Interviewer: The target is an IrrE N-terminal-like domain-containing protein from Bosea.

Target sequence: MRHAFLTDEQIDARALAHRRGLGFRDDRAIDFAKLMARLKARYPNFTYERFADDSLGEAEAQWDSQAKRLLIADTIFEGADRGEGRALMAVAHAVGHALLGHEGTFNRSPSGSPAERFSPKLRSMEYQARRYAAAFLIPDTPAVRALDATGLSRRYHVSMSAAIVRHSELRSGENASVSPSRPGGIAG

Starting minibinder: MARLSRRERRRRRRRRALLRELFDYNDVGDRFRNQFTHAPERFTPAMAADYGLTLRLRARVLRKLAAV

Folding the sequences together gives this model.
């Protein structure tokens, strides 16, 4: 099944549906331990493992679609388990590749993916995963749209930088009609 | 006497955390500038307010870095 042409609204709707299907309330931050357990329970072949920091270059997390395996760097695993928003965002990005059905091996790194510059398809999938992660952690509902960036950061335990980006995404949906996904759209 | 004290190790960790936070705000600012450049008709007053907040938080990080 092709998935390369999702609109921003379709990505947000899928993230919300997956969040709810995993039993998470709209008005609560995602708990890392519950997320991992519910993914294992919901998806029979899904596995996750820790890896030593720096053993995969700068990667913080990796999704391998053939193995159906999520790898999480030790520091990221510990941070997400403590409720650190930046760490959970890295996990959610890799989960986005999984739940959007992206085929391949996808690394989440602080400096980005060099392969993106060589492939419009990879750029599109990375955009989708980034938006999906934000939408999964901060769902698009009327109550959430009423919050400012600080409120989003406090309610959902995400960094202020992530909250600002998500706040702008929720506001741009107010002005947009349904359109095909475009690389380099809002925030690129 | 080349090894770092506990106090110096804490200072270096804080500096690294602040630099990463600065990078994040630079990236967010770049996203807003890119939006304005490529799709200005979709750049709303709310986005302008978010951009202003980003710049203020970035300035705060720079002040903290200067104090480390």
């Amino acid at each position: 099944m092709r998935h390369a042409f999702l609109t921003d609204e379709q990505i947000d709707a899928r993230a919300l549906a997956h969040r709810r299907g995993l039993g998470f309330r709209d008005d609560r931050a995602i708990d890392f331990a519950k997320l991992m357990a519910r993914l294992k329970a919901r998806y029979p072949n899904f596995t996750y493992e820790r890896f030593a920091d720096d053993s995969l270059g700068e990667a913080e997390a990796q999704w391998d679609s053939q193995a159906k395996r999520l790898l999480i760097a030790d520091t990221i695993f510990e941070g997400a388990d403590r409720g650190e928003g930046r760490a959970l965002m890295a996990v959610a990005h890799a989960v986005g590749h999984a739940l959007l059905g992206h085929e391949g091996t996808f690394n989440r790194s602080p400096s980005g993916s060099p392969a993106e510059r060589f492939s419009p398809k990879l750029r599109s999938m990375e955009y989708q995963a980034r938006r999906y992660a934000a939408a999964f952690l901060i769902p698009d509902t009327p109550a959430v749209r009423a919050l400012d960036a600080t409120g989003l950061s406090r309610r959902y335990h995400v960094s202020m930088s992530a909250a600002i980006v998500r706040h702008s995404e929720l506001r741009s949906g107010e002005n947009a009609s349904v359109s095909p996904s475009r690389p380099g759209g809002i925030a690129g | 006497m080349a090894r770092l004290s506990r106090r110096e190790r804490r200072r270096r960790r804080r500096r690294r955390a602040l630099l990463r936070e600065l990078f994040d705000y630079n990236d967010v600012g770049d996203r807003f500038r890119n939006q304005f450049t490529h799709a200005p008709e979709r750049f709303t007053p709310a986005m302008a307010a978010d951009y202003g907040l980003t710049l203020r938080l970035r300035a705060r990080v720079l002040r903290k870095l200067a104090a480390v």

Designer: All structures and binding outcomes here are predictions, untested by experiment.

Interviewer: What does the binder mutation V28→A do?

Designer: By the model, it makes binding far less likely. V28, on the binder's first helix, rests against target S161 and V165, and with alanine the binder has no reliable placement. The lost methyl groups may matter in this particular sequence.

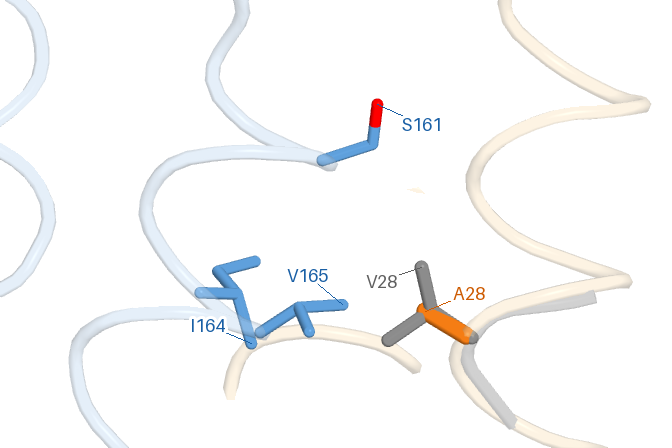
V28→A overlaid on the parent's pose near target S161, I164 and V165, with the old side chain gray, the new one orange and the target's residues blue. Only one of the repeated predictions is pictured each time, with dashes for its possible hydrogen bonds; a bond that most other predictions lack is treated as absent in the text.

Interviewer: And L57→V, on the second helix?

Designer: This candidate is much less likely to bind, by the model. Leucine meets the target's hydrophobic M160, while valine yields no dependable complex. It may be too short to reach, and it suits helices less well.

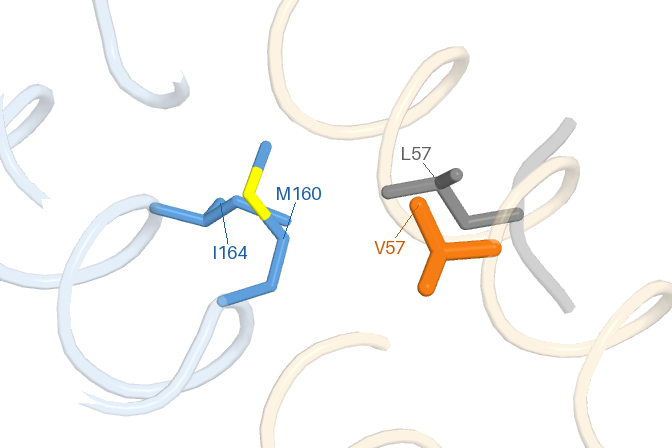
L57→V beside target M160 and I164.

Interviewer: What about D24→V, on the first helix?

Designer: The predicted chance of binding drops sharply. D24 forms a salt bridge with target R86, and with valine the model cannot settle on a pose. Losing the charge pair is a plausible cause.

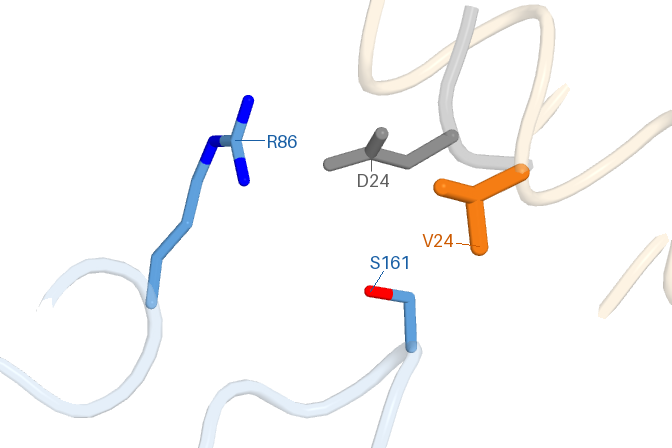
D24→V beside target R86 and S161.

Interviewer: How does F32→M fare, further along that helix?

Designer: The model finds it about as likely to bind, so the parent sequence stays. The ring lies against target I164 and S168, whereas methionine only grazes I164 as the binder shifts. A flexible hydrophobic side chain seems tolerable here.

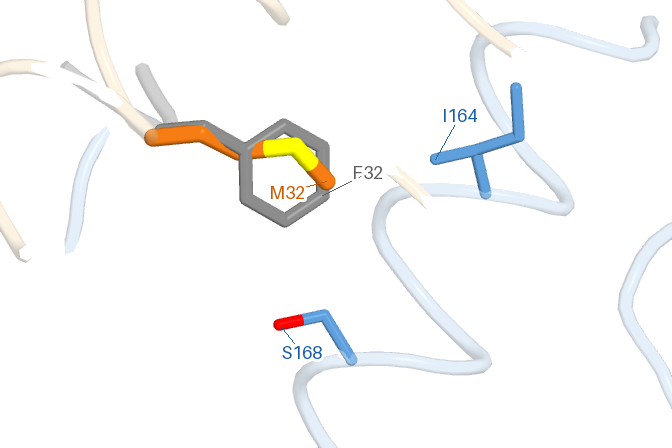
F32→M beside target I164 and S168.

Interviewer: And F32→Y together with D50→V?

Designer: Binding becomes far less likely, by the model. In the parent, F32 covers target I164 and S168, while D50, on the second helix, touches I164 and hydrogen-bonds to H167 and the S168 backbone. The candidate has no trustworthy pose. Valine cannot make those bonds, but tyrosine's added hydroxyl could also be responsible.

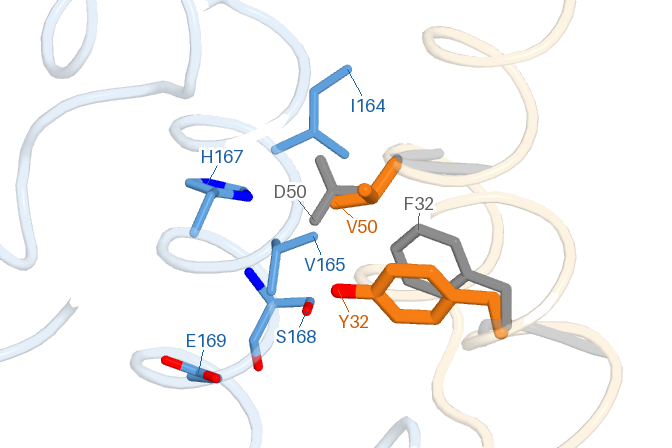
F32→Y and D50→V overlaid on the parent's pose near target I164, H167 and S168.

Interviewer: What happens with F36→K, on the first helix?

Designer: It is more likely to bind, by the model, and becomes the parent sequence. Neither side chain touches the target consistently. The pose moves, but the contacts do not explain the gain.

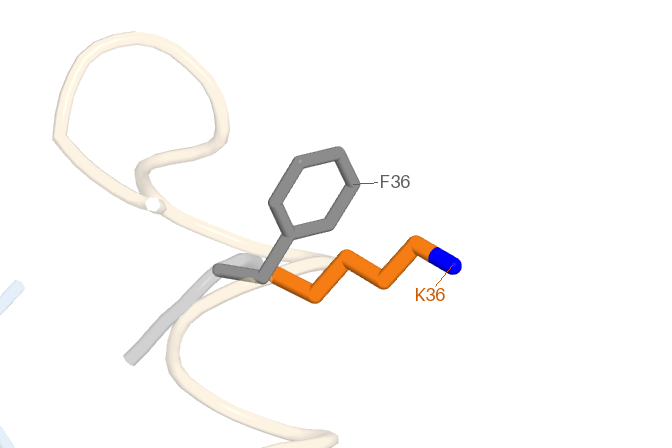
F36→K, with no target residue near enough to be drawn.

Interviewer: And A46→Y, on the second helix?

Designer: The model rates binding less likely. Alanine sits against target R171, and tyrosine keeps that contact and adds N175. The binder shifts, so accommodating the ring may cost more than the added contact returns.

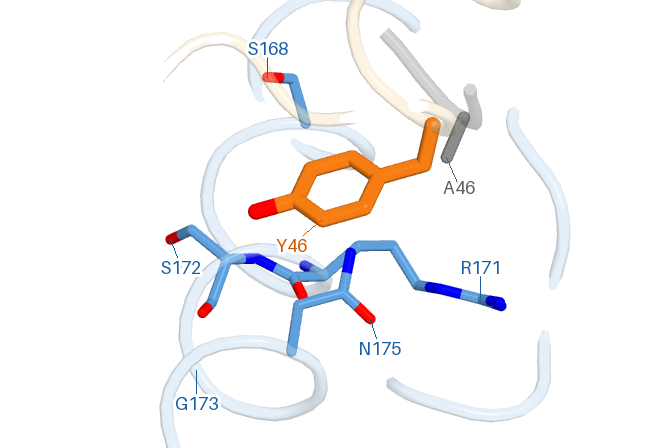
A46→Y beside target R171 and N175.

Interviewer: What comes of Y25→F with R42→H?

Designer: Predicted binding is essentially unchanged, and neither is kept. On the first helix, Y25 touches target S161, and phenylalanine reaches M160 as well. Binder loop position 42 makes no lasting contact either way. The tyrosine hydroxyl looks dispensable, at least in this pairing.

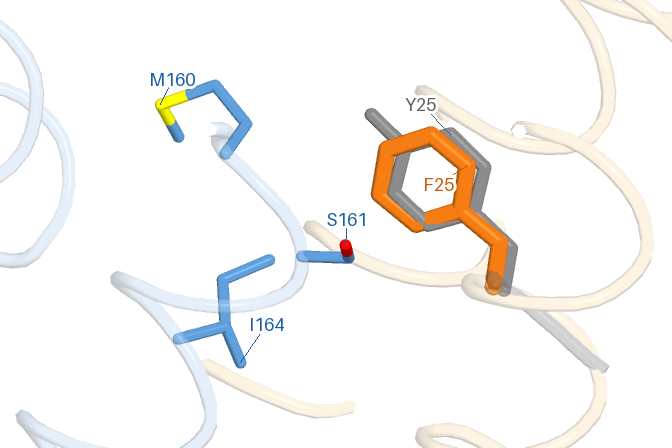
Y25→F beside target M160, S161 and I164.

Interviewer: And A39→S, in the loop?

Designer: That leaves the modelled likelihood of binding about level, so the parent stands. Neither small side chain engages the target steadily.

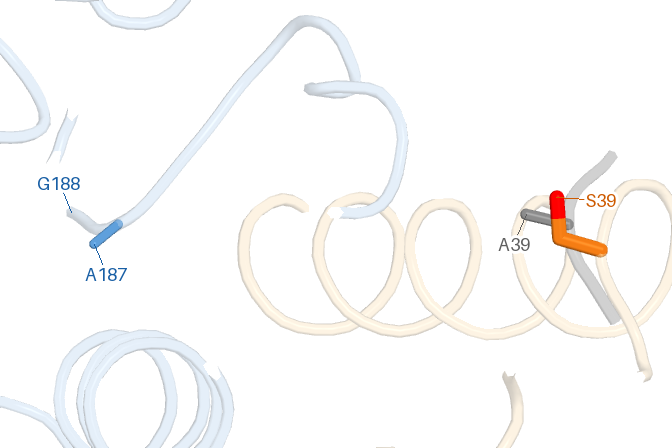
A39→S near target A187 and G188.

Interviewer: How about R31→Y, on the first helix?

Designer: This candidate is less likely to bind, by the model. The parent's R31 lies near target R130, another positive charge. Tyrosine removes that pairing and leans on target V165, and in the shifted pose binder D24 settles against target R86. These changes look helpful, so they leave the decline unexplained.

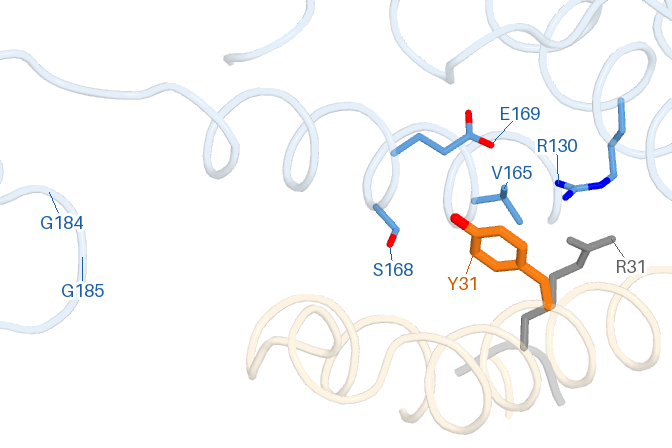
R31→Y beside target R130, V165 and E169.

Interviewer: And L53→F, on the second helix?

Designer: The predicted chance of binding falls. Leucine contacts target I164, and phenylalanine touches M160 too, but the binder moves. The rigid ring may fit this hydrophobic patch less comfortably.

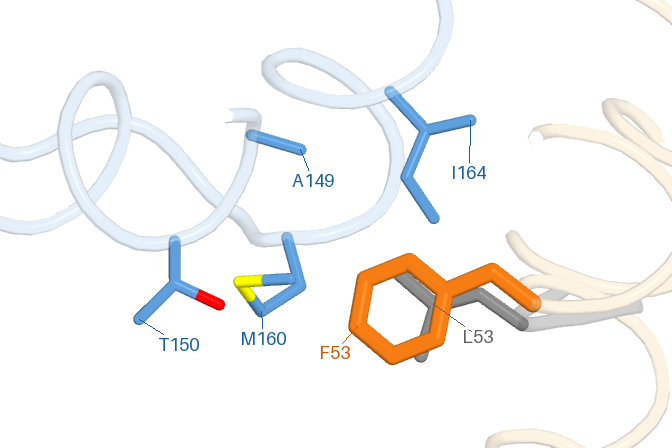
L53→F beside target M160 and I164.

Interviewer: What about F32→L with L53→V?

Designer: Together they make binding much less likely, by the model. F32's contact with target I164 and S168 dwindles to a brush with S168, and the shorter V53 scarcely reaches I164 as the pose changes. Thinning the cover over I164 from both helices may be the problem, though neither mutation is isolated.

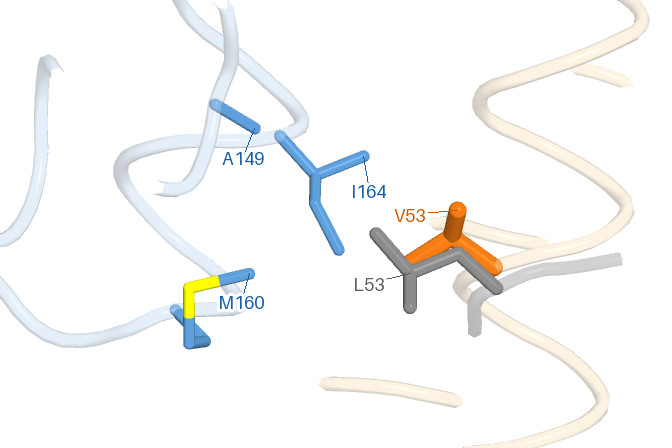
L53→V beside target M160 and I164.

Interviewer: And V28→A with the loop mutation T44→N?

Designer: The model makes this candidate more likely to bind, and both join F36→K in the parent sequence. Valine's contact with target S161 and V165 shrinks to a light touch on V165, while position 44 has no steady contact before or after. The binder repositions, forming salt bridges from its R20 to target E60 and its D27 to target R130, and its D24 nestles against target R86. Those may outweigh the lost contact. Since V28→A alone fares badly in the starting sequence, its effect apparently depends on context, and neither mutation can take sole credit.

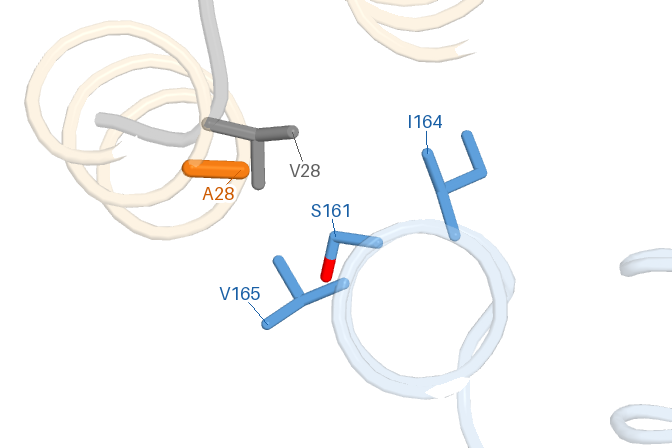
V28→A beside target S161, I164 and V165.

Interviewer: What does R31→W do?

Designer: Binding becomes more likely, by the model, and tryptophan is carried forward. In this parent, R31 touches target V165 and forms a salt bridge with E169, but sits near the like-charged R130. Tryptophan trades both charge interactions for contact across V165, S168 and E169. Target S168 also gains a contact from binder M47 and a hydrogen bond from binder D50. The broad indole may cover this helix surface better than tyrosine does, though the two are compared with different parents.

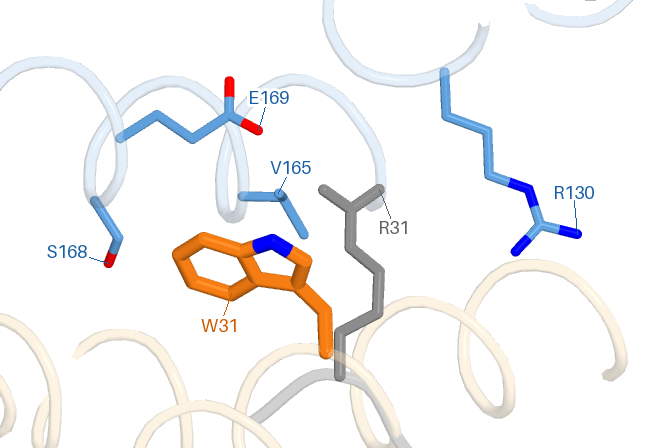
R31→W beside target R130, V165, S168 and E169.

Interviewer: And D24→N?

Designer: It is less likely to bind, by the model. Asparagine still lies against target R86 but loses the salt bridge. Because it closely resembles aspartate in shape, this points to the negative charge, in agreement with D24→V.

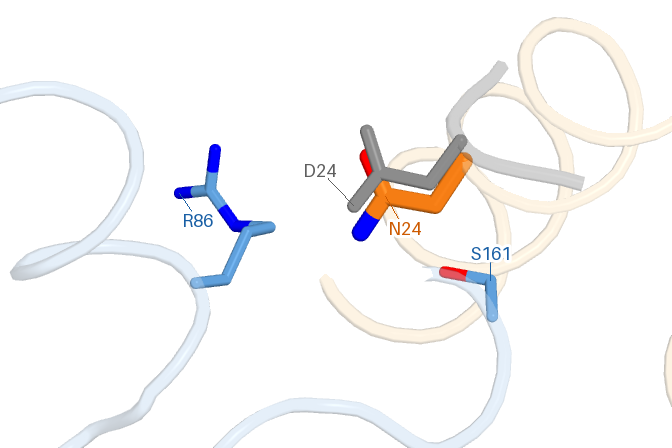
D24→N beside target R86 and S161.

Interviewer: How do R16→H and A28→E fare, both on the first helix?

Designer: The modelled likelihood of binding falls steeply. In the parent, R16 just skims target D54, and A28 lightly touches target S161 and V165. The candidate has no reliable placement. Glutamate may be too large and charged for that spot, but R16→H could contribute.

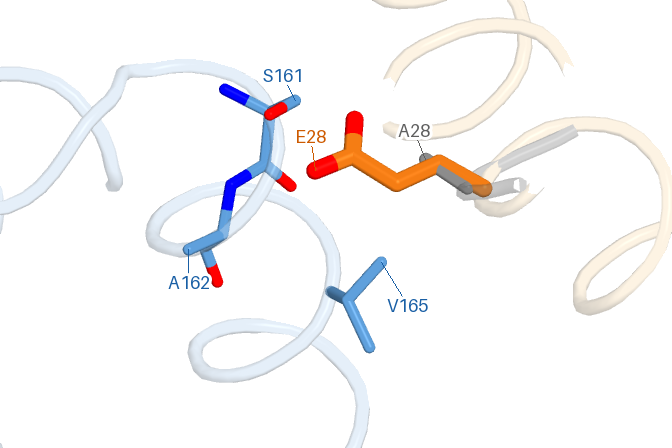
A28→E overlaid on the parent's pose near target S161, A162 and V165.

Interviewer: Which design comes out best overall?

Designer: The one carrying V28→A, R31→W, F36→K and T44→N. By the model, it is far more likely to bind than the starting design, and its interface is predicted with confidence.

Final sequence: MARLSRRERRRRRRRRALLRELFDYNDAGDWFRNQKTHAPERFNPAMAADYGLTLRLRARVLRKLAAV

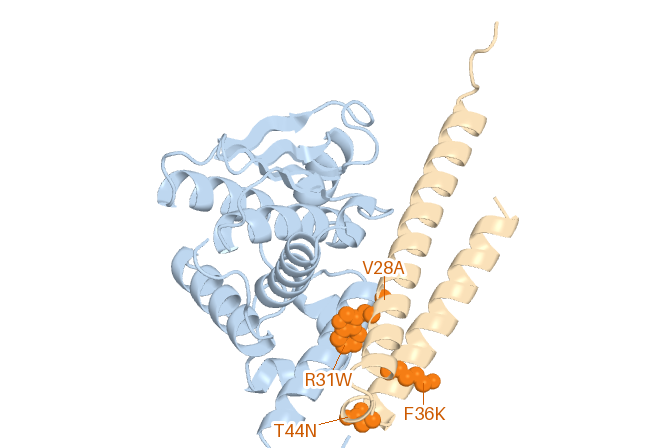
The final complex, with the target pale blue, the binder pale orange and side chains that differ from the start as orange spheres.

Interviewer: So what does this target want from a binder?

Designer: The predictions favor hydrophobic cover along the target helix from M160 to E169. Binder L57 meets M160, L53 meets I164, and Y25 meets S161. F32 spans I164, V165 and S168, although methionine seems tolerated, while the broad W31 lies over V165, S168 and E169. Binder M47 adds contact with target S168, and binder F23 with target P110.

They also favor well-placed acidic side chains. Binder D24 pairs with target R86, the best-supported charge requirement. Binder D27 pairs with target R130, and binder D50 hydrogen-bonds to target H167 and S168, though neither is mutated alone.

On the binder, the predictions argue against neutralizing D24, shortening L57, or placing tyrosine at 31 or 46 or phenylalanine at 53. Less certainly, they discourage shrinking 32 and 53 together or putting glutamate at 28, where the choice between alanine and valine depends on the surrounding sequence. Extra contact alone does not ensure a better prediction, and a position without steady contact, such as binder 36, can still matter.